# Nanobody substitutions against a Bacillaceae sulfurtransferase

Target sulfurtransferase: MASKVAPNEVKERRDQAETEIIDVRTQDEVEEGMIPNAHHIPLDQVEEKIDQLDKDTEYITVCGSGKRADKAADLLNDRGYQAKTMEGGMQAWDGKVTK

Starting nanobody (both chains numbered sequentially): QVQLVESGGGLVQAGGSLRLSCAASGSISNIRYMGWYRQAPGKQRELVATINSGGSLEYADSVKGRFTISRDNAKNTVYLQMNSLKPEDTAVYYCRHEDLDLMPGASYWGQGTQVTVSS

Modelled complex:
């Protein structure tokens, strides 16, 4: 099970150039809003695209409540990437979102 | 390939202002965002300000109210107006450009422009 990061810590880590957020929700879910500058890769596309990711970047996976994001982070970590999950998902996010 | 050229850095006294420019050229497609990051000695490169394709702005808390990012789409150029500069703003400022087609972690970066704020 991937390590967790609290939403307030995600706000701080997101400002680091070597940290990227991957939102693994469905297209319909992200149309309601995403964390600013996050990348959208639906969970079912993560394995297909995983070899294209940069190994020097820390990834924080996000979904609605955290379960899909945990699966995504496990996939990334199994392939040698550095991935963590935002605890509580977008349901716990109280920061800015963009559409 | 995208090339980024920063300009406008320099030495300024605390309380002063500078305006940075970043011109993007090359094979520019749909922009996810452009913006500015900075790196002070001994620190990691961190966010200053970004503007996305829809015009939404992000600022680091430390610069809100003092810095303003803007974009000229016709010139593929972003600007950073830096007012009320503090010694803590001393850093190399890097332009970042990311297209919608790039995977996470794959951004274009400029070579940086030094900003030094003296007390």
């Amino acid at each position: 099970m991937a390590s967790k990061v609290a939403p307030n810590e995600v706000k701080e880590r997101r400002d680091q150039a070597e940290t990227e957020i991957i939102d693994v929700r469905t297209q319909d879910e992200v149309e309601e809003g995403m964390i600013p500058n996050a990348h959208h890769i639906p969970l079912d596309q993560v394995e297909e695209k995983i070899d294209q990711l940069d190994k020097d970047t820390e990834y924080i996976t996000v979904c609605g409540s955290g379960k899909r994001a945990d699966k995504a982070a496990d996939l990334l970590n199994d392939r040698g990437y550095q991935a963590k999950t935002m605890e509580g998902g977008m349901q716990a996010w109280d920061g800015k979102v963009t559409k | 390939q995208v090339q980024l050229v920063e300009s406008g850095g320099g030495l300024v006294q605390a309380g002063g202002s500078l305006r940075l420019s970043c011109a993007a050229s090359g094979s520019i497609s749909n922009i996810r965002y452009m913006g500015w990051y900075r790196q002070a000695p001994g620190k990691q490169r961190e966010l200053v300000a970004t503007i996305n394709s829809g015009g939404s702005l992000e600022y680091a808390d430390s610069v809100k109210g003092r810095f303003t990012i803007s974009r000229d789409n016709a010139k593929n150029t972003v600007y950073l107006q830096m007012n009320s500069l503090k010694p803590e703003d001393t850093a190399v400022y890097y332009c970042r450009h990311e297209d919608l087609d790039l995977m996470p972690g794959a951004s274009y970066w400029g070579q940086g422009t030094q900003v030094t704020v003296s007390s």

All structures here are computed, so every binding effect is a prediction rather than a measurement.

## R32K

Problem: The binder's R32, in CDR1, rests against target H39. Does R32K weaken the predicted interaction?

Solution: Yes, severely. The candidate has no reliable bound model, and the starting design remains the current lead. Lysine keeps the charge but lacks arginine's flat guanidinium group, which may suit the histidine ring better.

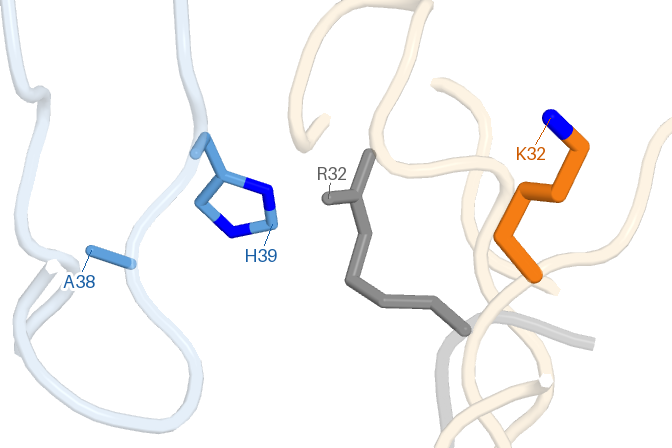
R32K near target A38 and H39, with the old side chain gray, the new one orange and target residues blue. These views use one predicted model apiece and draw its polar contacts as dashes; only those that persist from model to model count as bonds in the text.

## M34E, S53N and S56T

Problem: Binder M34 (CDR1) and S53 (CDR2) make no steady target contact, while S56 (CDR2) grazes target T98. Assess whether M34E, S53N and S56T damage predicted binding.

Solution: They don't; modelled binding improves, and this becomes the current lead. T56 packs against target P36, K96 and T98, and both it and binder N52 hydrogen-bond to T98. Binder P104 loses a backbone hydrogen bond to target Y59. Threonine's extra methyl plausibly improves the fit while E34 and N53 stay off the target, but no substitution is tested separately.

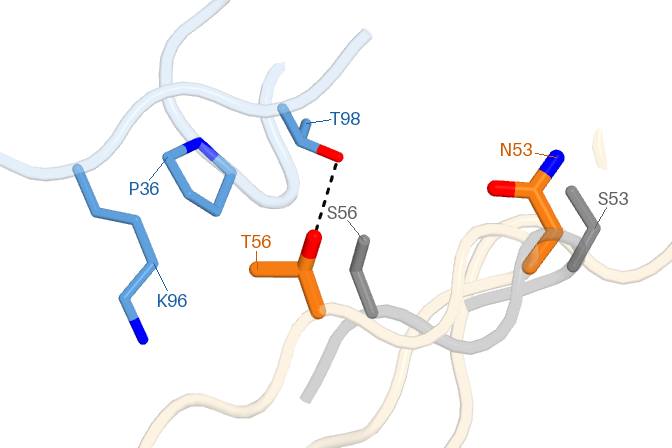
S56T and S53N with target P36, K96 and T98.

## R96T

Problem: Binder R96, in CDR3, forms a salt bridge with target E20. Would R96T be considered affinity-maturing in the model?

Solution: No, predicted affinity erodes sharply, with no credible docking, and the lead stands. Short, neutral threonine probably leaves E20 without its charge partner.

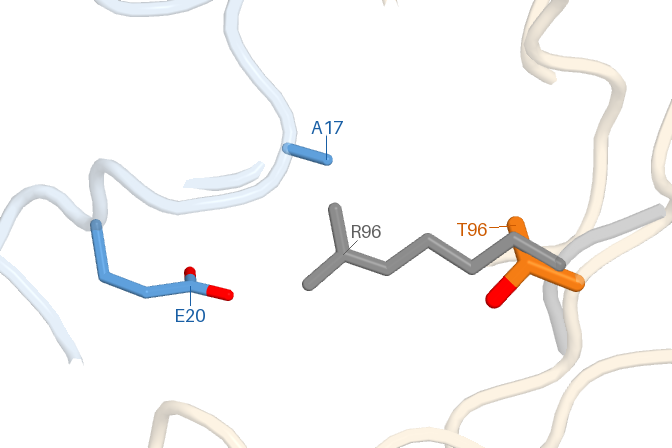
R96T with target A17 and E20.

## P104T

Problem: Binder P104, in CDR3, nestles against target E20, I22, H39, I41, L53 and Y59. Does P104T weaken the modelled interaction?

Solution: Yes, greatly; no dependable complex emerges, and the lead is kept. Proline's compact ring likely fills this largely hydrophobic pocket while stiffening the loop, a combination threonine cannot supply.

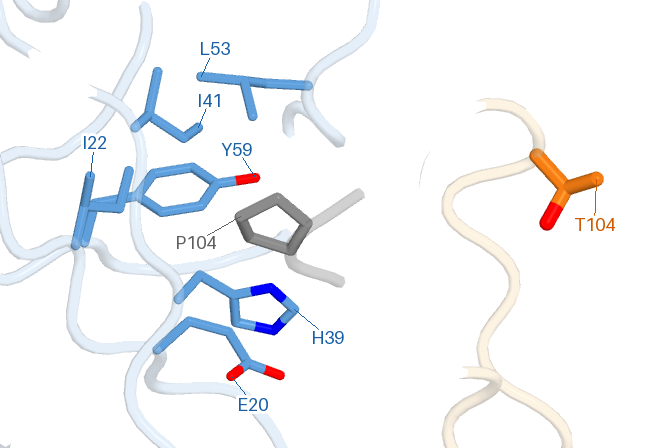
P104T overlaid on the earlier pose, with target E20, I22, H39, I41, L53 and Y59.

## L57I, E58R and L102T

Problem: In the binder's CDR2, L57 makes a backbone hydrogen bond to target K96, and E58 touches target P36 and forms salt bridges with R14 and K96. Binder L102 (CDR3) brushes target H39. Assess whether L57I, E58R and L102T damage predicted binding.

Solution: They do; it suffers badly, leaving no trustworthy pose, and the lead stays. Placing arginine beside two positive residues is the likeliest cause, though the other substitutions may contribute.

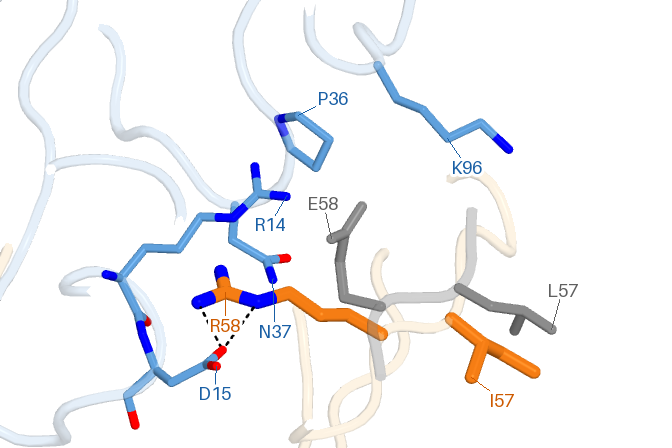
E58R and L57I with target R14, D15, P36, N37 and K96.

## Y33H, E98D and P104W

Problem: Binder Y33 (CDR1) lies against target N37. Binder E98 (CDR3) hydrogen-bonds to target H39 near the like-charged E20, and binder P104 occupies the pocket. Would Y33H, E98D and P104W be expected to mature affinity?

Solution: No, predicted affinity falls steeply, with no convincing complex, and the lead holds. Tryptophan may be too bulky for the pocket, but its effect cannot be separated from the others.

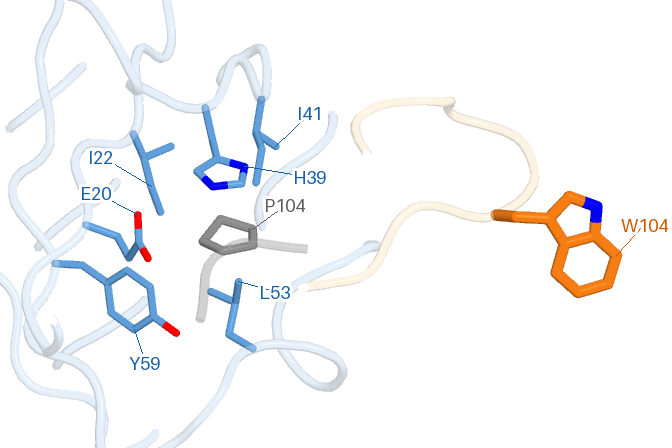
P104W overlaid on the earlier pose, with target E20, I22, H39, I41, L53 and Y59.

## A106D

Problem: Binder A106, in CDR3, has no lasting target contact. Does A106D weaken the computed interaction?

Solution: No, the predicted interaction tightens, making this the current lead. D106 lightly touches target Q52, and binder P104 regains its backbone hydrogen bond to target Y59. With so little direct contact, the benefit may come from how the loop settles.

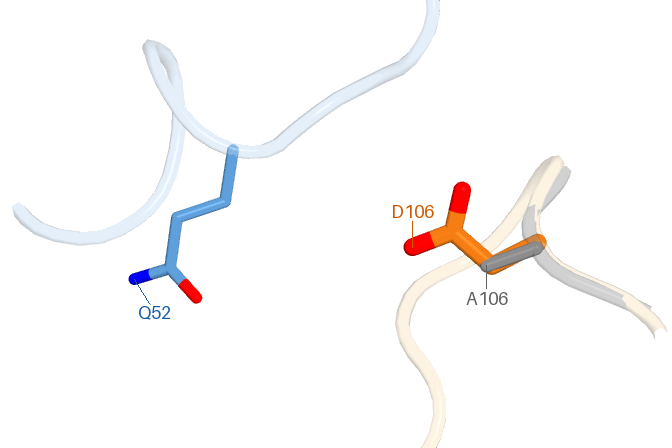
A106D with target Q52.

## L102W

Problem: Binder L102 only skims target H39. Assess whether L102W damages modelled binding.

Solution: It does; predicted binding suffers, and the lead is unchanged. Tryptophan makes the same marginal contact, while binder P104 loses its bond to target Y59. The added bulk may disturb CDR3 without gaining any packing.

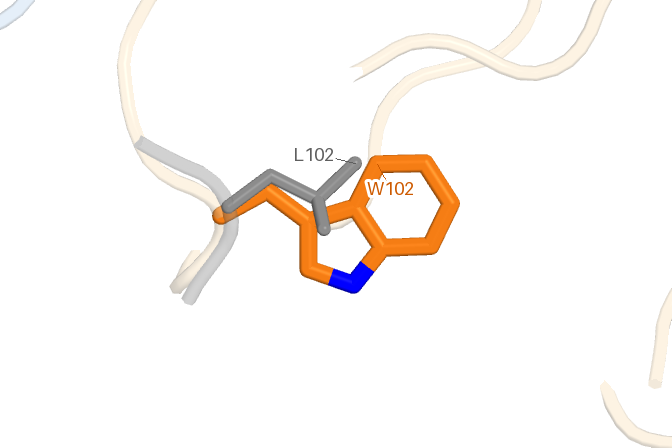
L102W, with no target residue close enough to draw.

## R96G

Problem: Binder R96 pairs with target E20. Would R96G count as affinity-maturing in the model?

Solution: No, it erodes predicted affinity drastically, giving no reliable pose, so the lead remains. Glycine, like threonine, removes the positive charge, strengthening the inference that this salt bridge anchors the complex.

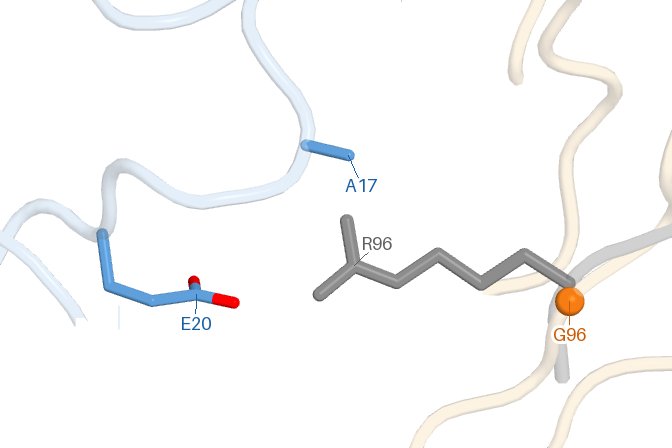
R96G overlaid on the earlier pose, with target A17 and E20.

## L102P

Problem: Binder L102 sits at the fringe of the interface, by target H39. Does L102P weaken the predicted interaction?

Solution: Yes, heavily; the model finds no secure binding mode, and the lead stays. Losing so faint a contact hardly explains this. Proline may instead distort the backbone leading to binder M103 and P104.

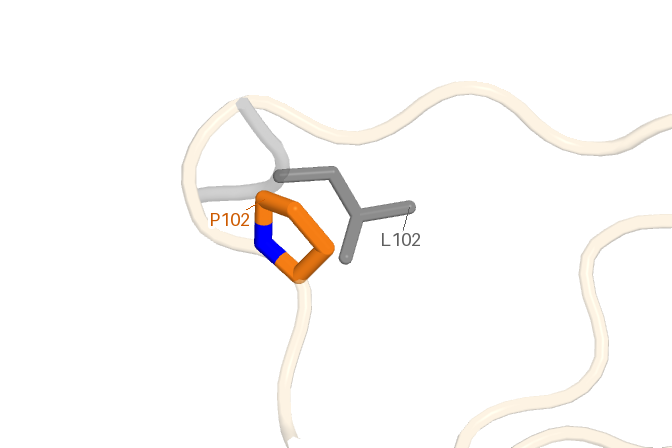
L102P overlaid on the earlier pose, with no target residue close enough to draw.

## R32K, E98N and D106S

Problem: Binder R32 and E98 both hydrogen-bond to target H39, with R32 also packing against it and E98 lying near target E20. Binder D106 grazes target Q52. Assess whether R32K, E98N and D106S damage predicted binding.

Solution: They don't; modelled binding improves, and this candidate becomes the current lead. K32 packs against target N37 and H39 and hydrogen-bonds to the A38 backbone. N98 only brushes H39, and S106 has no steady contact. Binder M103 gains packing on target L53, while binder P104 loses it on E20. Removing the negative charge near E20 may drive the gain, though this is not isolated. Lysine at 32, so costly earlier, is tolerated in this setting.

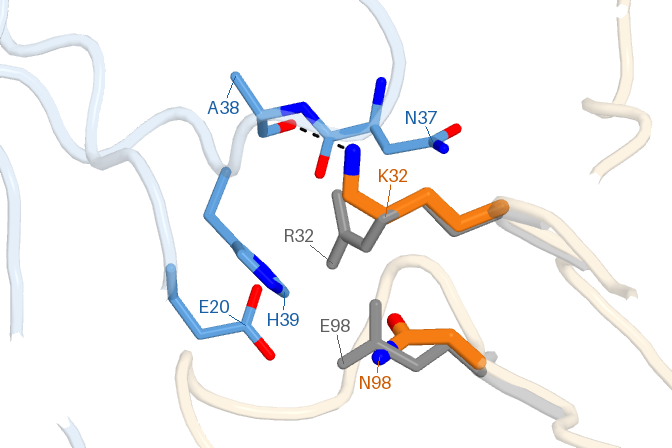
R32K and E98N with target E20, N37, A38 and H39.

## T56F, L57M and P104F

Problem: Binder T56 packs against target P36, K96 and T98, hydrogen-bonding to the last. Binder L57's backbone bonds to target K96, and binder P104 fills the pocket. Would T56F, L57M and P104F be expected to mature affinity?

Solution: No, predicted affinity drops far below that of the lead, which is retained. F56 still touches target P36 and T98, but CDR2's hydrogen bonds to T98 and K96 disappear. F104 keeps the backbone bond to target Y59 but leaves I22 for K49 and Q52. Binder R45 also loses its backbone bond to target A17. Together, the larger side chains seem to unseat the binder.

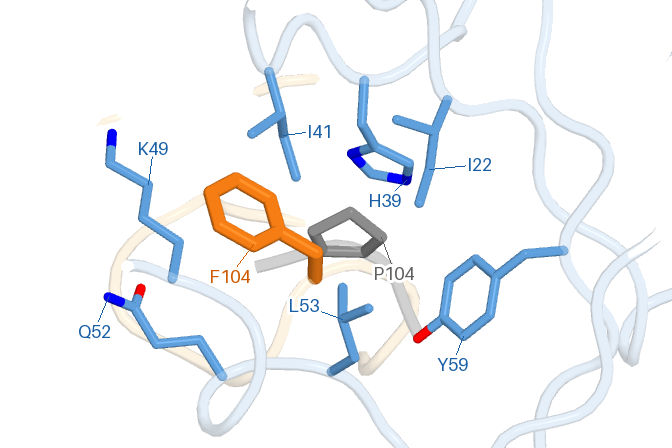
P104F with target I22, H39, I41, K49, Q52, L53 and Y59.

## K32R, L57T and L102F

Problem: Binder K32 contacts target N37, A38 and H39, binder L57 bonds through its backbone to target K96, and binder L102 grazes H39. Do K32R, L57T and L102F weaken the modelled interaction?

Solution: Yes, they are predicted to weaken it, and the lead stands. R32 packs against and hydrogen-bonds to H39, giving up N37 and A38. T57 and F102 preserve their predecessors' contacts. The contacts offer no clear explanation, although tryptophan's earlier result casts suspicion on an aromatic at 102.

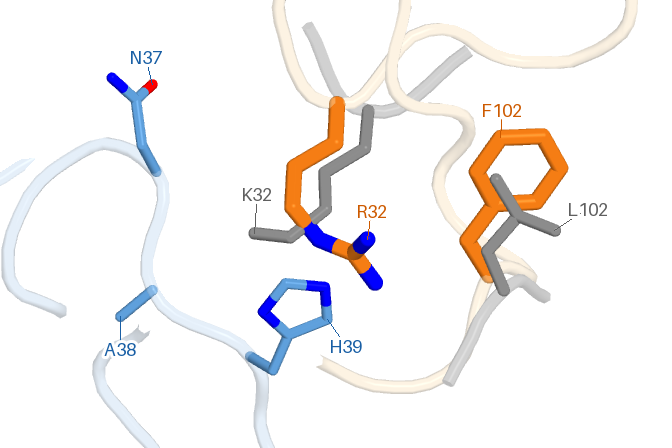
K32R and L102F with target N37, A38 and H39.

## P104Q

Problem: Binder P104 packs against target I22, H39, I41, L53 and Y59, and its backbone bonds to Y59. Assess whether P104Q damages predicted binding.

Solution: It does, severely; no credible pose remains, and the lead is kept. Flexible, polar glutamine probably replaces neither the ring's nonpolar fit nor its rigidity.

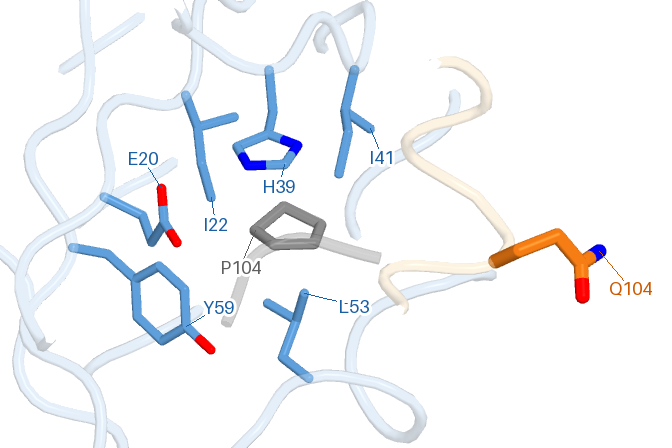
P104Q overlaid on the earlier pose, with target E20, I22, H39, I41, L53 and Y59.

## T56H, L57E and P104V

Problem: Binder T56 and L57 hold target P36, K96 and T98, while binder P104 sits in the pocket. Would T56H, L57E and P104V be considered affinity-maturing in the model?

Solution: No, computed affinity erodes greatly, and the lead holds. H56 retains only packing on target T98, while E57 keeps the backbone bond to K96. V104 bonds through its backbone to target Q52, D54 and Y59, but no longer packs on I22, I41 or Y59. Hydrophobicity alone appears insufficient at 104, though the CDR2 substitutions may share the blame.

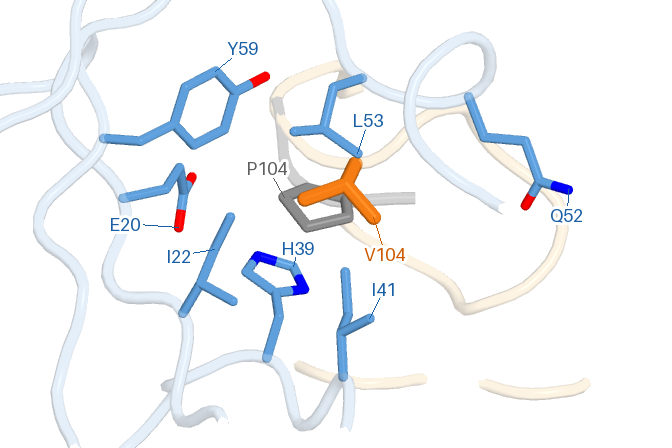
P104V with target E20, I22, H39, I41, Q52, L53 and Y59.

## K32R

Problem: Binder K32 lies against target N37 and H39 and bonds to the A38 backbone. Does K32R alone weaken the predicted interaction?

Solution: No, the modelled interaction tightens, and this becomes the current lead. R32 trades N37 and A38 for a hydrogen bond to H39 alongside its packing there, suggesting that guanidinium suits this histidine. By inference, the earlier loss with K32R comes from L57T, L102F or both, and the gain accompanying R32K comes from E98N, D106S or both.

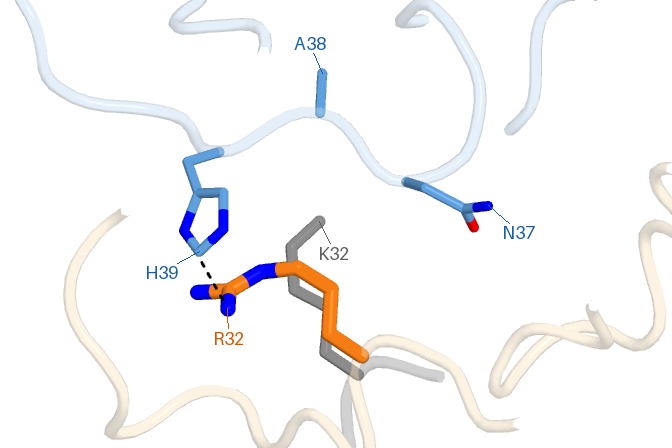
K32R with target N37, A38 and H39.

## What this target wants from a binder

The best design carries M34E, S53N, S56T, E98N and A106S, and is predicted to bind far better than the start, with a confidently modelled interface.

Final nanobody: QVQLVESGGGLVQAGGSLRLSCAASGSISNIRYEGWYRQAPGKQRELVATINNGGTLEYADSVKGRFTISRDNAKNTVYLQMNSLKPEDTAVYYCRHNDLDLMPGSSYWGQGTQVTVSS

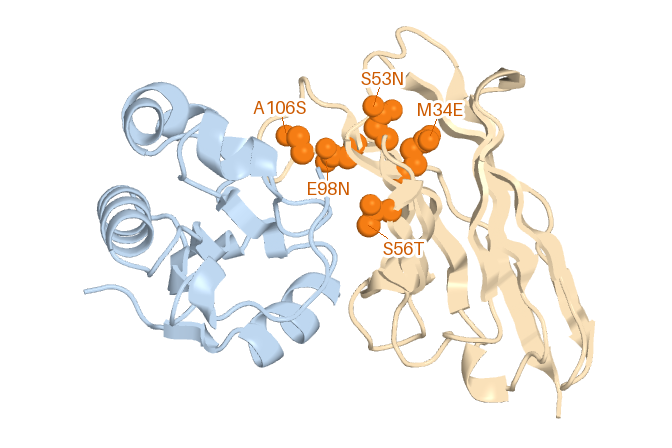
The final complex, with the target pale blue, the binder pale orange and side chains that differ from the start as orange spheres.

The predictions favor proline at binder 104, in the pocket of target I22, H39, I41, L53 and Y59, with binder M103 packing alongside. They favor arginine at binder 96 for target E20, and arginine over lysine at binder 32 for target H39. Less certainly, since these positions change only in groups, they favor an acid at binder 58 for target R14 and K96, a small hydroxyl-bearing threonine at binder 56 for target T98, and neutral asparagine at binder 98. Framework R45 and L47, never varied, add backbone hydrogen bonds to target A17 and D15.

The predictions argue against replacing the binder's P104, removing its charge at 96 or, probably, reversing its charge at 58. They also favor keeping leucine at 102 over tryptophan or proline, even though that position scarcely meets the target.